Q: The target is peptidase M24 (PepQ) from Nitrososphaerota: MSFANANDLFDTGYHSTLNPLIIASGTNSSLPHAQVTKRKFADGDMITVDLTLRYRGYVSDATRTFGLGAISKEKRTVYEIVKESQKVGLKAVRPQKTCASVDDACRKIIEEHSYGPHFIHSTGHGIGLDVHENPSISGKSKEKLKKDMAITVEPGIYIPKRFGVRIEDSLIVKDRVYVMHKFTKDLIVI

The starting design is a 63-residue minibinder: MTLKELLEKINEILDEIDDDDSDEEIAEKENEMREAVVEFFDENMKPPDDIAKDDGYDPNFEI

Modelled complex:
């Protein structure tokens, strides 16, 4: 059974609006939802690419942040903090754990490095036929994760008017999480 | 397409944008970038039927 057969339930003709493409470079990367602008990439940029994808009704949401040219020590350090936060967040996802516990895991890493005020959104959200569904993966959510839920884990640090970093995976909640994306979390610099 | 190739392609498209370009010309460039990003992500996403068959093991998670 290919994509087509496995997704017949999801390909019902229902197509919610996907998020706009985000390609946010340099100072624009400090804005979590910055849309494409005329700003050209420049040496030293961090570049956030965020895409929602629909195939036969099935939604995934992924973000990676990349570097161009001479990336400063501070930018590399912030990247590694977000990468560790995201890794810890993925490991915290288990059936019967609260959404708050996943957010706490990600947020604690970032707070321990003194960037807490710069992590300005929830760790993630449910996905399904819509890009954003319940549950919210936030510190206030007492909702428990259930096997086969689809959610995102997407910690980020955003330093106003300077740069930002976000790393996001879509995943399925299982005894060991099923991460939907195959590409690296290592910082790629071009 | 690799991540590096994607970013190089996006950079080339952005370099073609002129300050005098119309809204329609800019929208066309945005669509070009969107298509490249979609192609890249589609190639690197696990198929949904693998999700249905998978017992939750993720080798990248255990690294």
């Amino acid at each position: 059974m290919s994509f087509a057969n496995a997704n017949d339930l999801f390909d019902t003709g229902y197509h919610s609006t996907l998020n706009p493409l985000i390609i946010a470079s340099g100072t624009n990367s400090s804005l979590p939802h910055a849309q494409v602008t005329k700003r050209k990439f420049a040496d030293g940029d961090m570049i956030t690419v965020d895409l929602t994808l629909r195939y036969r009704g099935y939604v995934s949401d992924a973000t990676r942040t990349f570097g161009l040219g001479a990336i400063s020590k501070e930018k590399r350090t912030v990247y590694e903090i977000v990468k560790e936060s995201q890794k810890v967040g993925l490991k915290a996802v288990r059936p019967q754990k609260t959404c708050a516990s996943v957010d706490d895991a990600c947020r604690k890493i970032i707070e321990e490095h003194s960037y807490g005020p710069h992590f300005i959104h929830s760790t993630g959200h449910g996905i399904g036929l819509d890009v954003h569904e319940n549950p919210s993966i936030s510190g206030k959510s007492k909702e428990k994760l259930k096997k086969d839920m689809a959610i995102t884990v997407e910690p980020g640090i955003y330093i106003p008017k300077r740069f930002g970093v976000r790393i996001e995976d879509s995943l399925i909640v299982k005894d060991r999480v099923y991460v939907m994306h195959k590409f690296t979390k290592d910082l790629i610099v071009i | 397409m690799t991540l590096k190739e994607l970013l190089e392609k996006i950079n080339e498209i952005l370099d073609e944008i002129d300050d005098d370009d119309s809204d329609e010309e800019i929208a066309e460039k945005e669509n070009e970038m969107r298509e490249a990003v979609v192609e890249f992500f589609d190639e690197n996403m696990k198929p949904p039927d693998d999700i249905a068959k998978d017992d939750g093991y993720d080798p990248n998670f255990e690294i």

How does it sit?

A: Its first helix lays L3, L7, I10 and L14 across a hydrophobic patch including target F41, F66 and I190. Its second sets V37, V38 and F41 around target L51, and the following loop pairs backbones with target M180. All structures and binding effects here are computed, not measured.

Q: Claim: the L3K, D49V variant and the starting design bind about equally. True or false?

A: False; it is predicted to bind worse. Binder L3 rests against target F66, F183 and I188, where a charge probably fits poorly, while third-helix D49 only grazes target M1. The variant cannot be placed reliably, and neither change is isolated.

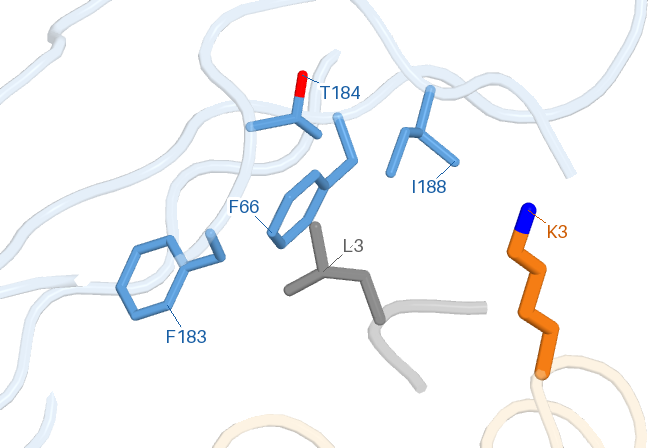
L3K overlaid on the earlier pose near target F66, F183 and I188, with the old side chain gray, the new orange and target residues blue. Throughout, dashed lines are the polar contacts of just the one model drawn; the text follows the consensus of the predictions, so the two can differ.

Q: Could L3K with E30D cost the binder some grip?

A: Yes, the predicted grip loosens, and the pose is uncertain. Second-helix E30 loses reach where it meets target V36. Both weaker designs share L3K, which casts suspicion on the lysine without proving it responsible.

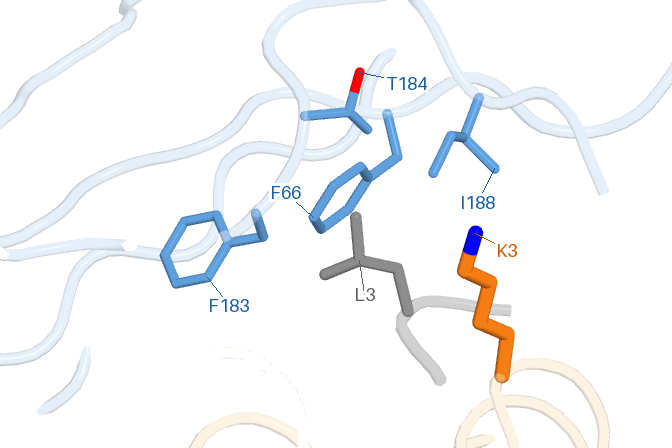
L3K overlaid on the earlier pose beside target F66, F183, T184 and I188.

Q: Would the L7Y, E30L, R34L variant bind less well?

A: Yes, less well in the prediction. The original side chains touch target F66 and I190, V36, and L21, respectively. Tyrosine may crowd the first site, but no dependable pose shows this.

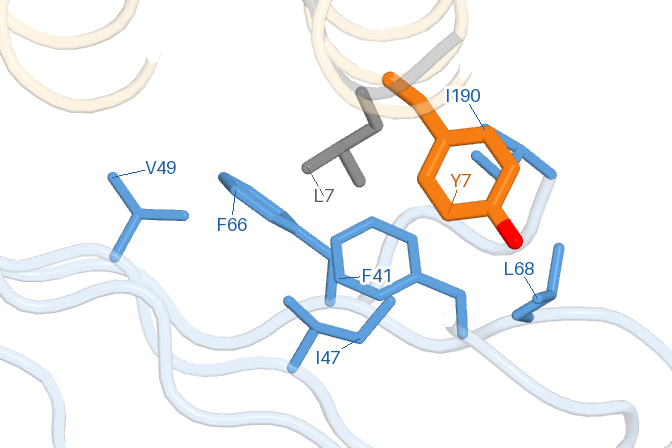
L7Y overlaid on the earlier pose near target F41, F66 and I190.

Q: Before I put I17R on the order sheet, does it hurt binding?

A: No, it is predicted to be essentially neutral. This loop position keeps its backbone hydrogen bond to target K40, while arginine adds one to target T37's backbone and leans on K38. Extra contacts need not mean tighter binding, and the starting design remains the current lead.

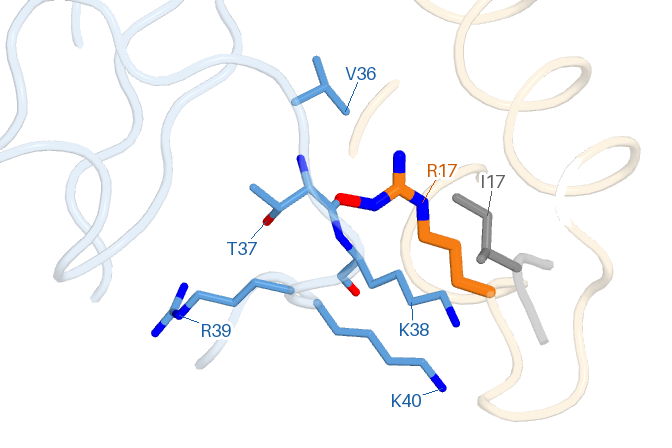
I17R beside target T37, K38 and K40.

Q: Characterise the effect of D42V with K46I.

A: Favourable: predicted binding improves, and both are kept. In the second helix, D42 hardly reaches target L53, whereas valine meets target F10. In the loop, isoleucine trades lysine's contacts with target Y178, V179, M180 and K182 for Y55. Nonpolar side chains plausibly suit these aromatic partners, though the binder also moves.

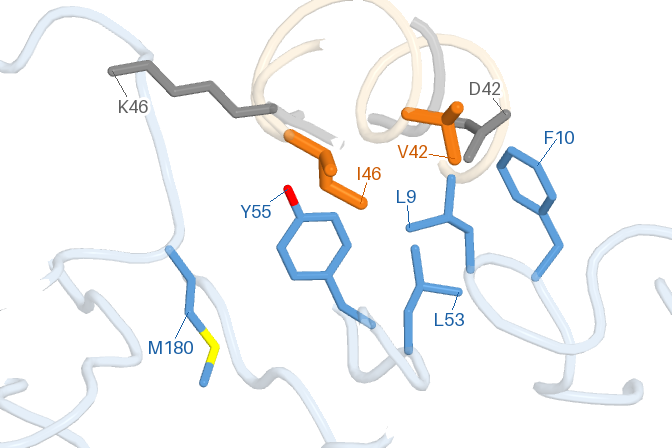
K46I and D42V near target F10, L53 and Y55, with the old binder overlaid on the new pose.

Q: How does I26F compare with the current lead?

A: It is predicted to outperform it, and takes over. Isoleucine at this second-helix position has no lasting contact in the current lead; phenylalanine, in an adjusted pose, lies against target V36, T37 and K38. The larger ring probably bridges a gap.

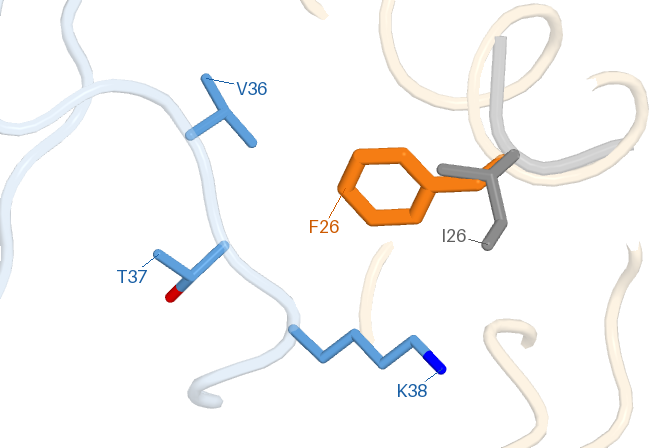
I26F beside target V36, T37 and K38.

Q: True or false: the E30K variant and the current lead bind about equally?

A: True, as modelled, so E30 stays. Either side chain rests on target V36, suggesting that charge matters little in this setting. The binder shifts and gains backbone hydrogen bonds to target K38 and K182, without net benefit.

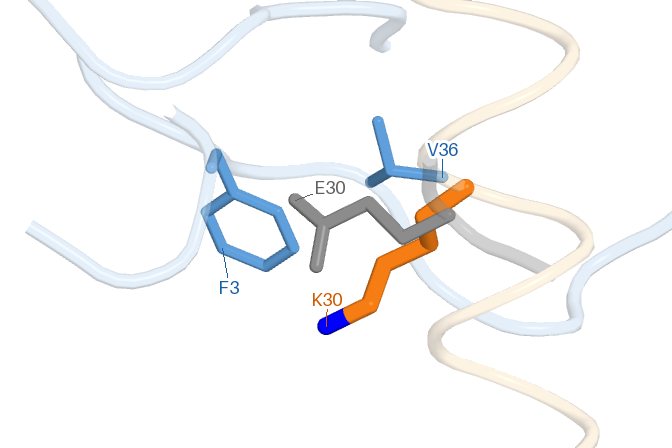
E30K near target F3 and V36.

Q: Could F26D cost some grip?

A: Yes, the computed grip loosens. Aspartate forms a salt bridge with target K38 but gives up the ring's packing along V36, T37 and K38. An ion pair competing with water apparently cannot replace that coverage.

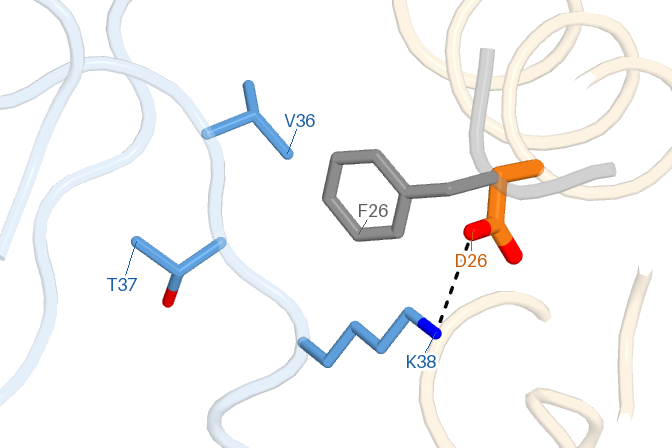
F26D beside target V36, T37 and K38.

Q: Would a design with I10A, E35P and F40M bind less well?

A: Yes, far less well by prediction, with no trustworthy pose. Binder I10 normally contacts target I23 and F41, and binder F40 meets target F183. Alanine probably leaves a cavity, and although E35 has no steady partner, proline could disrupt the second helix. Any of the three may contribute.

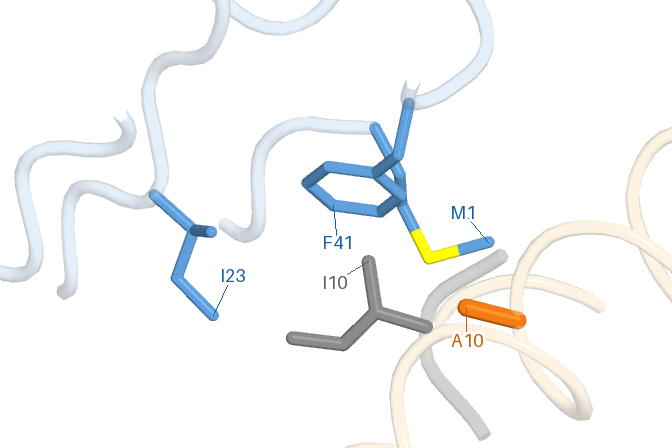
I10A near target I23 and F41.

Q: Before I order I10V, R34V and I51Q together, do they hurt?

A: Yes, predicted binding suffers greatly. V10 still meets target I23 and F41. V34 keeps target L21 but loses arginine's hydrogen bond to the target N19 backbone. Third-helix position 51 loses faint contacts, and binder F26 slips off target V36. The blame cannot be apportioned.

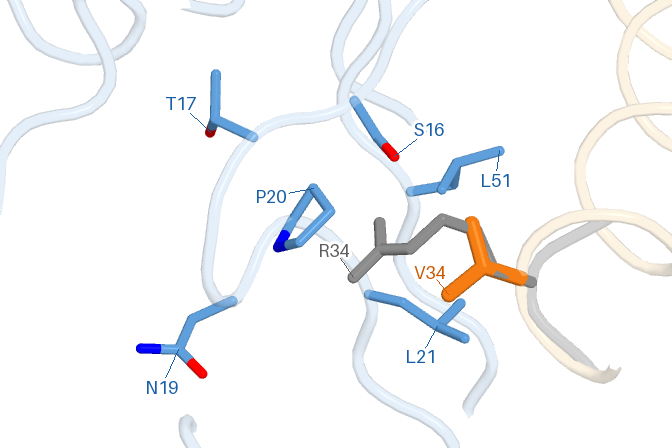
R34V near target N19 and L21.

Q: How would you characterise M33F?

A: Strongly unfavourable for predicted binding. Second-helix M33 fits against target I23 and V36. A rigid ring may not go where flexible methionine does, though the variant's placement is too uncertain to confirm that.

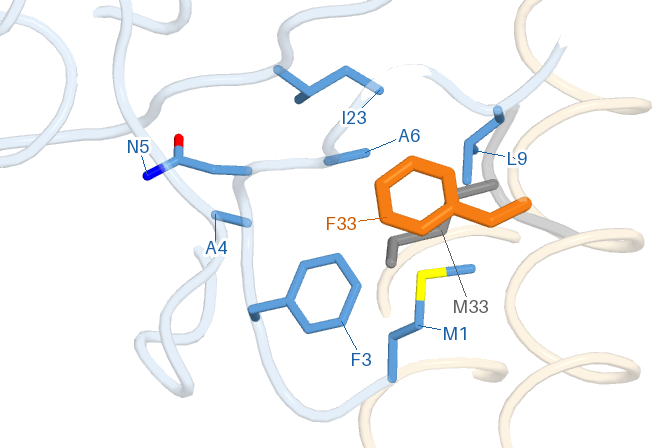
M33F near target F3, L9 and I23.

Q: Evaluate L14K, D15E and F41L against the current lead.

A: Together they are expected to outperform it, and all carry forward. Binder L14 touches target K40 and F41; lysine keeps the F41 contact and hydrogen-bonds to the backbone of target T37 and R39, whose carbonyls should suit its amine. E15 preserves a salt bridge with target K40. Binder L41 keeps target L51, exchanging V49 and A62 for L53. The pose moves, and no single change can claim the credit.

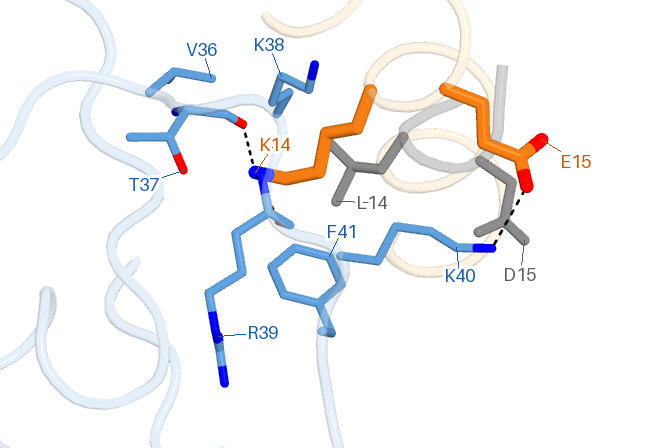
L14K and D15E beside target T37, R39, K40 and F41.

Q: Claim: L3A with P47F leaves binding about equal. True or false?

A: False; predicted binding improves, making this the current lead. Loop residue P47 touches target M180, whereas phenylalanine nestles against target Y55, R56 and Y58 and hydrogen-bonds through its backbone to Y178. Alanine surrenders most of L3's packing, but binder L7 regains target F66 as the pose adjusts. The aromatic contacts may outweigh what is lost.

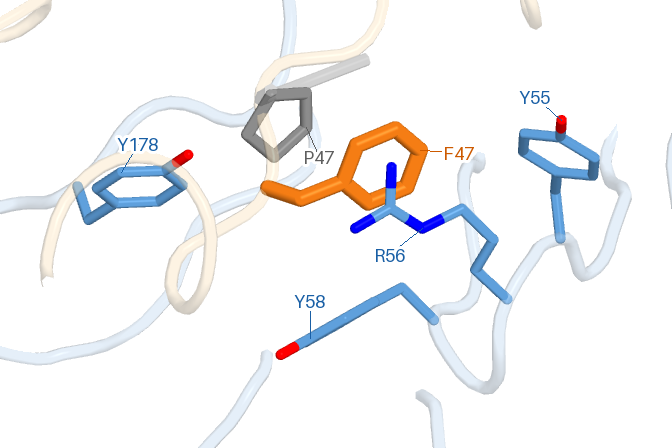
P47F among target Y55, R56, Y58 and Y178, with the old binder overlaid on the new pose.

Q: Could D18E with E62N loosen the grip?

A: No, the modelled grip stays as before, and neither is kept. Loop position 18 only brushes target K38 either way. N62 picks up target V179, but neighbouring tail residues release target L90, V177 and Y178, perhaps cancelling the gain.

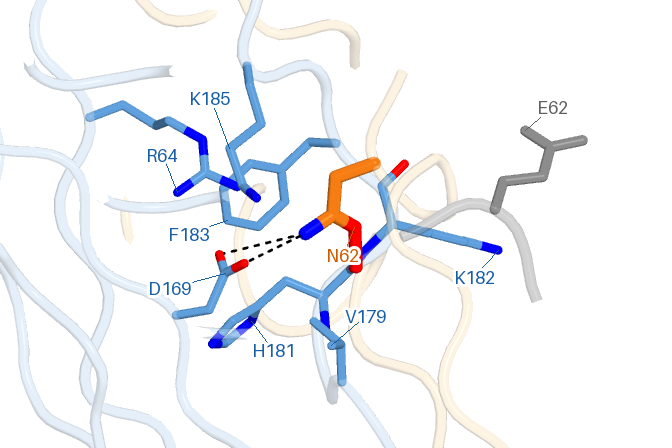
E62N near target V179 and H181, with the old binder overlaid on the new pose.

Q: Would E30K, made in this current lead, bind less well?

A: Yes, it is predicted to bind far less well. Position 30 still touches target V36, while the first helix loses contacts with target V49, I188 and I190. The local contacts don't explain the drop; a change that is neutral in one design can be costly in another.

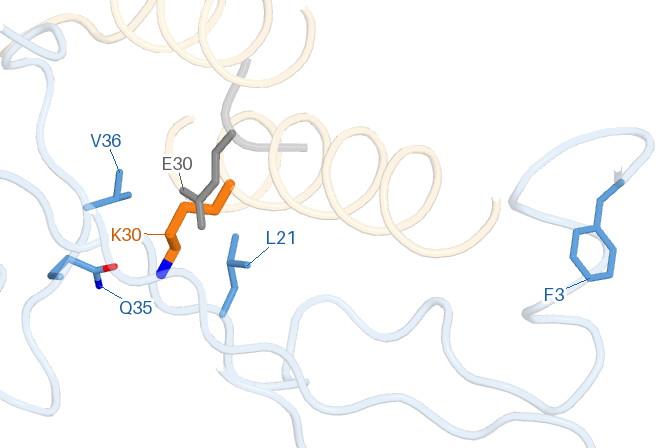
E30K near target L21, Q35 and V36.

Q: Before L7F with F61I goes on the order sheet, does the pair hurt?

A: Yes, computed binding suffers. F7 adds target F41, I47 and V49 to leucine's partners, but binder K4, E8 and I10 each lose a contact, as though the ring displaces the helix. In the tail, position 61 loses its light touch on target R176.

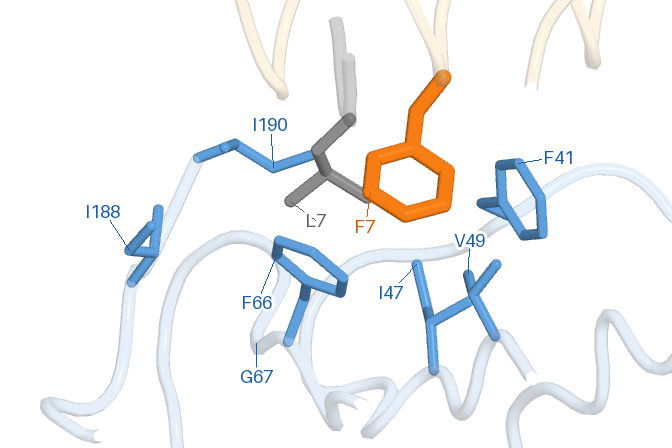
L7F among target F41, I47, V49, F66 and I190.

Q: Characterise the combination L7E, P59A and F61L.

A: Very unfavourable: predicted binding falls sharply, leaving no reliable pose. Glutamate would put a charge where L7 meets target F66 and I190, a plausible penalty. However, the tail changes also alter P59, which rests on target Y178, and F61, which skims target R176.

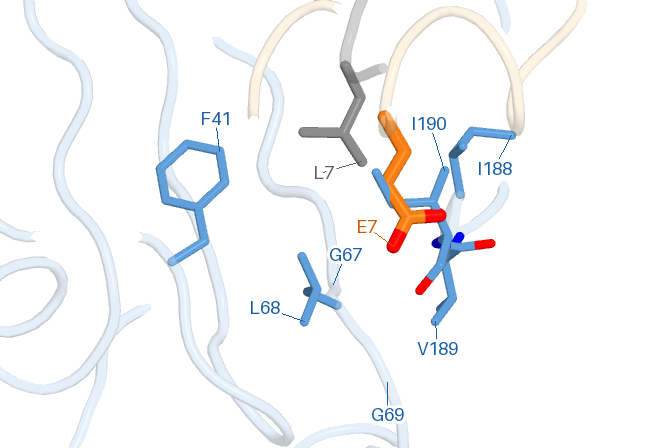
L7E overlaid on the earlier pose near target F41, I188 and I190.

Q: Which design comes out best?

A: The one carrying L3A, L14K, D15E, I26F, F41L, D42V, K46I and P47F, predicted to bind far better than the start, with a confidently modelled interface: MTAKELLEKINEIKEEIDDDDSDEEFAEKENEMREAVVEFLVENMIFPDDIAKDDGYDPNFEI

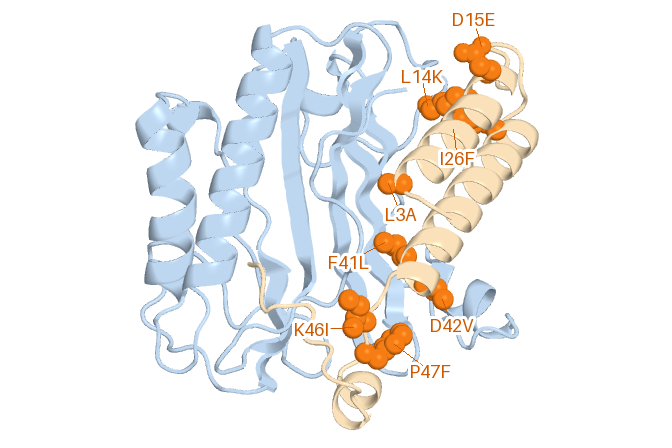
The whole complex, with the target pale blue, the binder pale orange and side chains that differ from the start as orange spheres.

Q: What does this target want from a binder?

A: The predictions favour aliphatic side chains along the helices: binder L7 and I10 against target F66, I190, I23 and F41, flexible M33 against target I23, and V37 and L41 around target L51. Phenylalanine at binder 26, covering target V36 to K38, is the one gain traced to a single change. Grouped changes support nonpolar V42 and I46, aromatic F47 beside target Y55 and Y58, K14 donating hydrogen bonds to the target backbone, and an acid at 15 near target K40.

They argue against aspartate at binder 26, a ring at 33 and, in the best design, lysine at 30. Less directly, they discourage charge at 3 or 7, rings at 7, shortening I10 or R34, and proline within the second helix.